The target is a VOC domain-containing protein.

Target sequence: MDGRFTVARWLPYAARPANTPECCMLSHVMVGSNDIARSKTFYDTLLGSVFGAPAAFVNQANSGHTRLFYRHAGSSFCVSEPIDDAPASPGNGTTVGFVCDSPEQVRAFHDAAVAAGATSIEEPPGLRDSTMGPTWLAYVRDPDGNKLCAIHRP

Starting minibinder sequence: GEEEVRELFEEVLRILERAVRQVEAFGPSMTEEARQGLVARTKRLVMRAIERRGMPFSQQGQNIYDVLDRVESMEDIDEVVRLMRAHN

Backbone model:
Amino acid sequence: MDGRFTVARWLPYAARPANTPECCMLSHVMVGSNDIARSKTFYDTLLGSVFGAPAAFVNQANSGHTRLFYRHAGSSFCVSEPIDDAPASPGNGTTVGFVCDSPEQVRAFHDAAVAAGATSIEEPPGLRDSTMGPTWLAYVRDPDGNKLCAIHRP
Amino acid sequence: GEEEVRELFEEVLRILERAVRQVEAFGPSMTEEARQGLVARTKRLVMRAIERRGMPFSQQGQNIYDVLDRVESMEDIDEVVRLMRAHN
């Protein structure tokens, strides 16, 4: 009976094996926080308003460290108190890029981030020339100084 | 000097207050183990602040170490915060 193999191929995406090797290259990105409750308010507001993302999943380890997880399309953006208990610092030269579907979403990301407590940096939201073609960009630093980018490639 | 002492107490208070805010924000879902972890971590952060400022052998540093030795719970941290605020 060949129907059992055929049924598996026609099931909705949610019924398929979750373990697809080519789904995402990155499992997660983790940035540091010096005030994890403040970070949760900031990212819940930003990612909720711009991307419709649910509030963070909160992990409170027995070590006394809290981590926030924002799951999106098979990967996670994460925020953590530093495990070595030194002050969190932004990685110089590090940027976390968030995919936007339009120039309007790039501006919305920037404006929502600033309203939630980020600092606008570099050039205002807008179109940039690049060797890979035109790209809409905005850059902010979160309340702990982590550099975030909203990016849309037409 | 007096400026360095003020800066130490302000930083210590900020560290303790952040722990209190974490319990306020996340406390209903915290296990007892996570609460004890937060207490232990908060004490480590205060001790590191004293060391980073070069004050571990100062009277102020020693007074803070004595207080931390008595801290066993988040309720104890709340009490220390209240006392520090009352003396400012």

Every structure and binding outcome described here was computed, and none was measured.

## Round 1: Arg18Lys

Following Arg18Lys, the binder's predicted affinity was maintained, and the starting design remained the baseline. Arg18, in the binder's first helix, had hydrogen-bonded to the backbone of target Asn34 and rested against target Asp35. Lysine lost the Asp35 contact but kept the bond, suggesting that another long, positive side chain could serve in this setting.

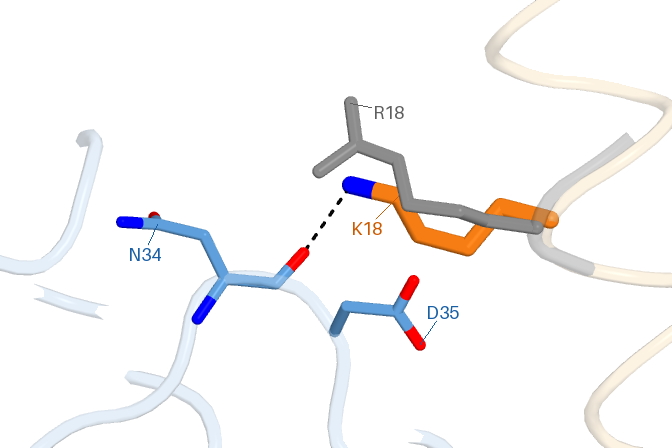
Arg18Lys beside target Asn34 and Asp35, with the old side chain in gray, the new one in orange and target residues in blue. These views use one predicted model apiece and draw its polar contacts as dashes; only those that persist from model to model count as bonds in the text.

## Round 2: Met30Gln/Glu33Gln

With Met30Gln/Glu33Gln, affinity was expected to increase, and this variant became the baseline. In the binder's second helix, Gln33 settled against target Asn62, which glutamate had only grazed, and the backbone of binder Ala34 gained a hydrogen bond to the same residue. Meanwhile, binder loop residue 30, along with Phe26, Ser29 and Ala34, lost contact with target Gln60. The closer fit at Asn62 may have outweighed those losses, though neither mutation was tested alone.

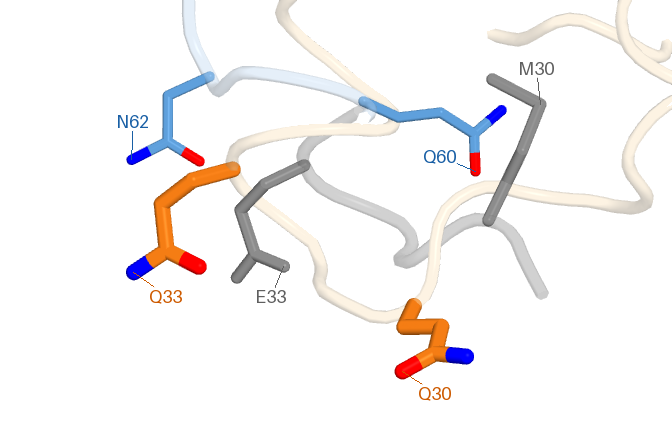
Met30Gln/Glu33Gln with target Gln60 and Asn62.

## Round 3: Pro28Leu

Against the baseline, Pro28Leu tied on predicted affinity and was not kept. Proline, late in the first helix, had only brushed target Gln60, and leucine found no lasting partner. A larger hydrophobic side chain apparently had little to offer there.

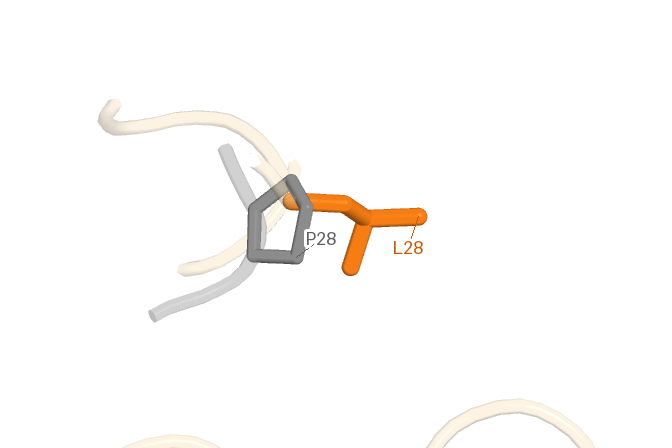
Pro28Leu, with no target residue near enough to be drawn.

## Round 4: Arg18Ser/Phe26His

Predicted affinity fell sharply after Arg18Ser/Phe26His, so both mutations were dropped. The variant could not be placed reliably on the target, leaving its contacts unknown. In the baseline, Phe26 on the first helix had covered target Ile36, Ala37, Lys40, Val58 and Thr66. Histidine is smaller and more polar, probably a poor match for that largely nonpolar surface, while serine may have been too short to reach target Asn34. Either change could have caused the fall.

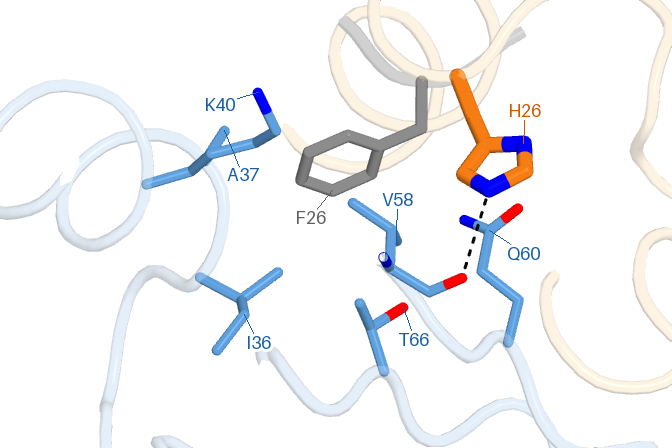
Phe26His with target Ile36, Ala37, Lys40, Val58, Gln60 and Thr66.

## Round 5: Gln22Lys/Ala34Gln

With Gln22Lys/Ala34Gln, affinity was predicted to rise greatly, and the pair was carried forward. Gln22, in the first helix, had simply leaned on target Ile36. Lysine kept that contact, formed a salt bridge with target Glu81, and hydrogen-bonded to target Thr66 and the Gly64 backbone. Such a cluster of oxygen atoms suits a charged amine on a long, flexible stem.

In the second helix, Gln34 bonded to the backbone of target Gln60, replacing alanine's backbone bond to target Asn62. Binder Phe26 and Ser29 also re-engaged Gln60, although Phe26 left target Ile36. Both mutations plausibly contributed.

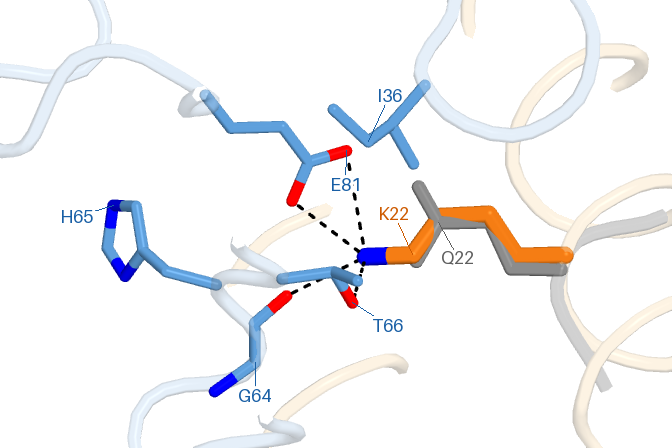
Gln22Lys with target Ile36, Gly64, His65, Thr66 and Glu81.

## Round 6: Met47Ile

The Met47Ile variant matched the baseline in computed affinity and was set aside. Neither side chain at this second-helix position made sustained contact with the target, which fit the unchanged result.

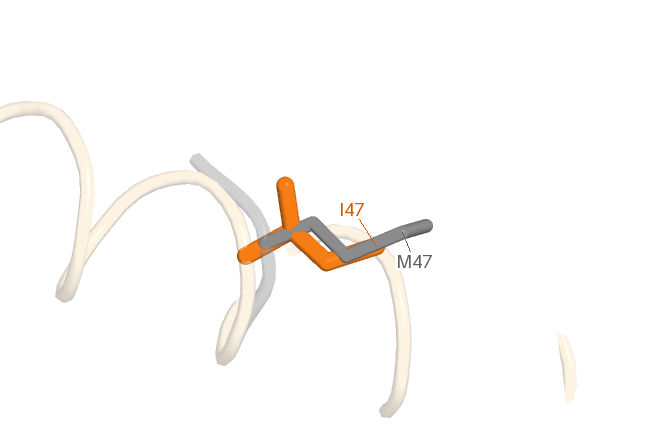
Met47Ile, with no target residue close enough to appear.

## Round 7: Leu45Val

Modelled affinity increased following Leu45Val, which joined the baseline. Both leucine and valine lay against target Asp85, but farther along the second helix, binder Arg52 gained a contact with target Pro87. The smaller side chain may have let the helix sit more snugly against this target loop.

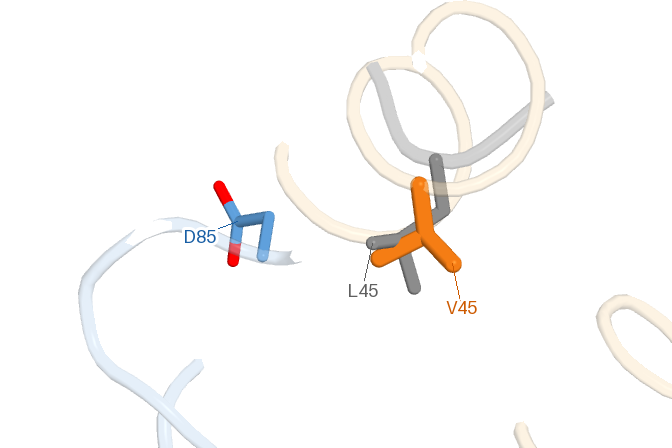
Leu45Val beside target Asp85.

## Round 8: Arg21Gln/Gln34Ala

With Arg21Gln/Gln34Ala, affinity was expected to drop steeply, and the baseline stood. Arg21, in the first helix, had formed a salt bridge with target Asp35, which neutral glutamine scarcely reached. Binder Ala34 still touched target Gln60 and recovered its backbone bond to target Asn62, but lacked glutamine's bond to the Gln60 backbone. The lost charge pair and the lost hydrogen bond could both have mattered.

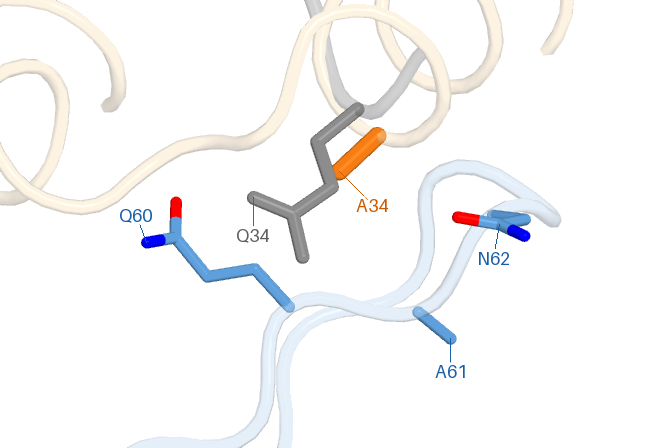
Gln34Ala with target Gln60, Ala61 and Asn62.

## Round 9: Arg21Ser/Lys22Arg

Against the baseline, Arg21Ser/Lys22Arg lost heavily on predicted affinity and was discarded. Binder Arg22 reproduced lysine's polar bonds to target Gly64, Thr66 and Glu81, though it no longer nestled against Glu81. Binder Ser21 had no stable contact at all. This round and the previous one both broke the salt bridge to target Asp35, making it the likeliest shared cause, although Arg21 was never changed alone.

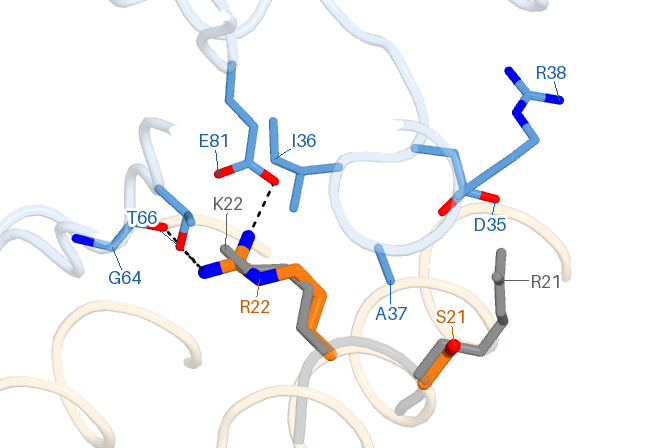
Arg21Ser/Lys22Arg with target residues including Asp35, Ile36, Gly64, Thr66 and Glu81.

## Round 10: Leu38Thr/Arg52Phe

Computed affinity held steady after Leu38Thr/Arg52Phe, and neither second-helix mutation was retained. Binder residue 38 only skimmed target Gly64 in either form. Phe52 lay across target Ala86 as well as Pro87, a reasonable setting for a nonpolar ring, and a few other binder side chains gained close contacts. However, binder Arg18 and Arg41 lost their hydrogen bonds to target Asn34 and His65, respectively, so gains and losses may have cancelled.

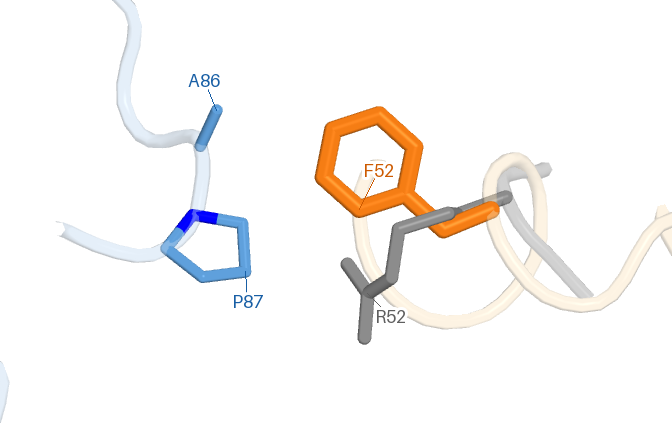
Arg52Phe beside target Ala86 and Pro87.

## Round 11: Arg18Lys/Gln30Met

With Arg18Lys/Gln30Met, affinity was predicted to decrease, and the pair was rejected. Binder Lys18 kept the bond to the backbone of target Asn34 but no longer rested against that residue. In the current baseline, binder Gln30 hydrogen-bonded to target Gln60, whereas methionine merely touched it. Bonds from binder Ser29 and the Phe26 backbone to Gln60 also disappeared, as did the one from binder Gln33 to target Asn62. Together, these losses may have loosened the interface.

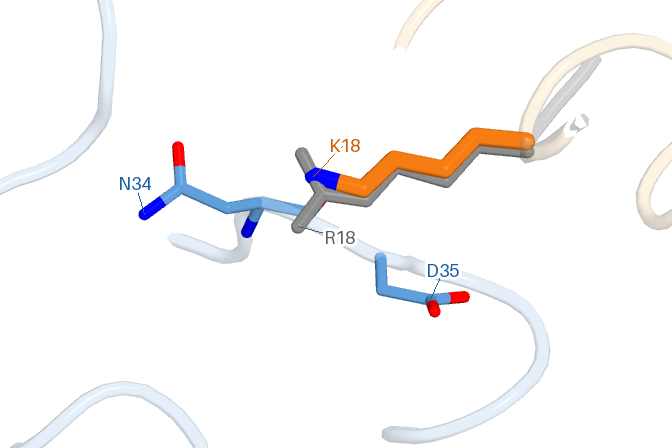
Arg18Lys with target Asn34 and Asp35.

## Round 12: Ser29Asn/Gln33Leu

The Ser29Asn/Gln33Leu variant drew level with the baseline on modelled affinity and was not adopted. Binder Asn29 lost serine's hydrogen bond to target Gln60, and Leu33 stayed against target Asn62 without bonding to it. Binder Arg48 gained contact with target Asp85. The lost bonds thus seemed dispensable or easily offset.

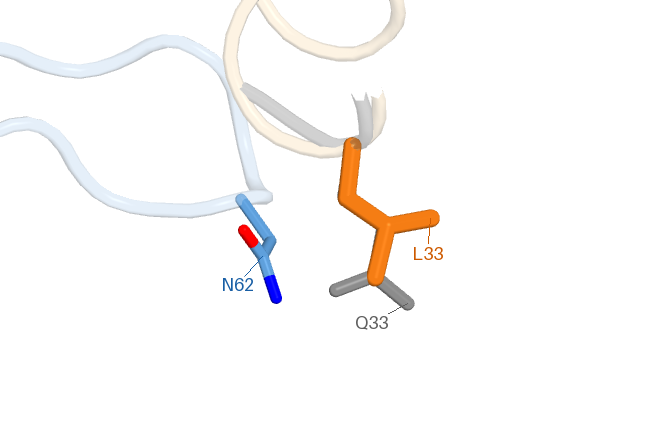
Gln33Leu beside target Asn62.

## Round 13: Arg44Lys

Predicted affinity decreased following Arg44Lys, so arginine stayed. From the second helix, Arg44 had formed a salt bridge with target Asp85 and a hydrogen bond to the backbone of target Ser63. Lysine made neither, despite carrying the same charge. The position probably needed arginine's longer reach and its broad guanidinium group, which can engage several partners at once.

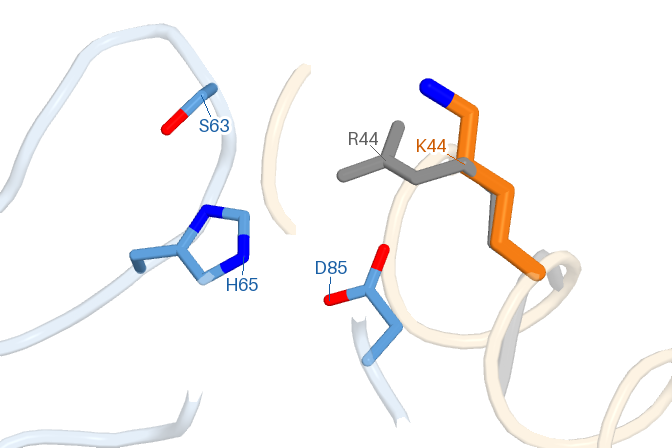
Arg44Lys with target Ser63, His65 and Asp85.

## Round 14: Gln30Met

With Gln30Met alone, affinity was expected to stay put, and the baseline was unchanged. Methionine remained against target Gln60, while the hydrogen bonds to it from binder residues 26, 29 and 30 were again lost. Those losses were therefore unlikely to explain round 11 by themselves. That decline more probably involved Arg18Lys, either in combination with Gln30Met or because the interface had changed since round 1.

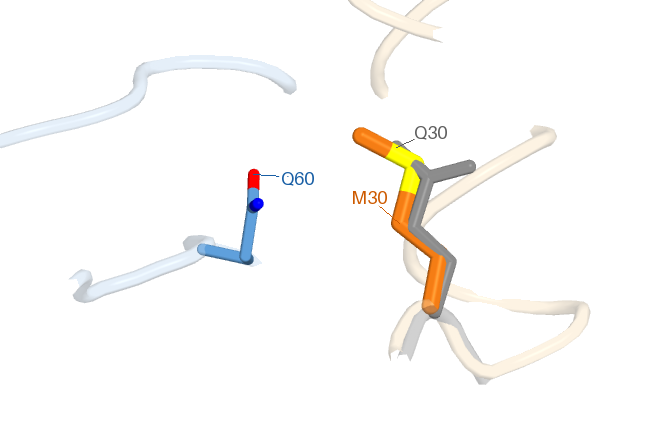
Gln30Met beside target Gln60.

## Round 15: Phe26Thr/Gln30Leu

Against the baseline, Phe26Thr/Gln30Leu lost on predicted affinity and was not kept. The binder's Phe26 ring had spanned target Ala37, Lys40, Val58, Gln60 and Thr66, whereas threonine hardly reached Val58. Binder Leu30 touched Gln60 without a hydrogen bond, much as the tolerated methionine had, which pointed to the missing ring as the likelier cause. New contacts elsewhere, including a salt bridge from binder Arg18 to target Asp35, apparently did not compensate.

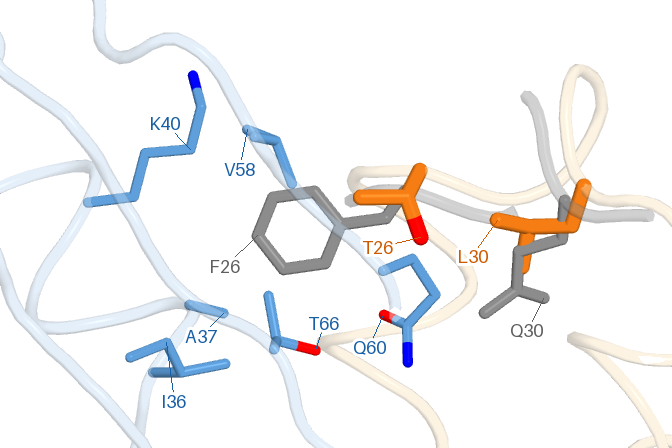
Phe26Thr/Gln30Leu with target Ile36, Ala37, Lys40, Val58, Gln60 and Thr66.

## The final design

The best design came from round 7 and carried Gln22Lys/Met30Gln/Glu33Gln/Ala34Gln/Leu45Val. Its predicted affinity was far better than that of the starting design, and its interface was modelled with confidence.

Final sequence: GEEEVRELFEEVLRILERAVRKVEAFGPSQTEQQRQGLVARTKRVVMRAIERRGMPFSQQGQNIYDVLDRVESMEDIDEVVRLMRAHN

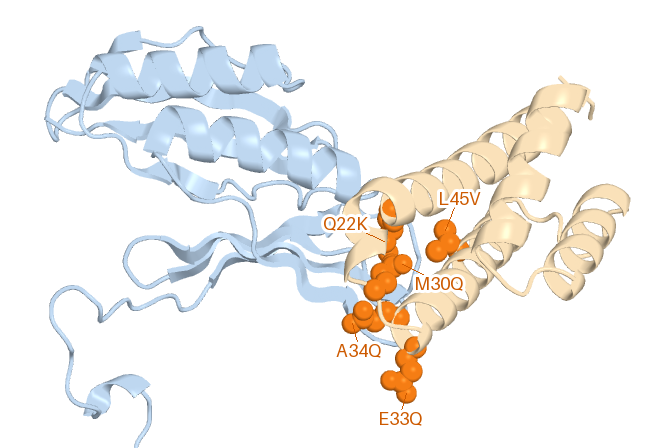
The whole final complex, with the target in pale blue, the binder in pale orange and side chains that differ from the start as orange spheres.

## What the target wants from a binder

The predictions favored positive side chains facing the target's acidic residues: binder Arg21 at Asp35, Lys22 at Glu81 and Arg44 at Asp85. Binder Arg41 bridged Glu81 and Asp85 but was never varied. They also favored a large nonpolar ring at binder position 26, over target Ala37 and Val58, and valine over leucine at position 45. Glutamine at binder position 34, bonding to the backbone of target Gln60, accompanied the largest gain, and arginine was the safer choice at position 18. The evidence for positions 21, 22, 26 and 34 came only from paired mutations.

Binder positions 28, 29, 30, 33, 38, 47 and 52 each accepted a substitution with little predicted effect. The changes to avoid, according to the predictions, were removing the charge at position 21, replacing Phe26 with a smaller or more polar residue, and treating lysine as a stand-in for Arg44.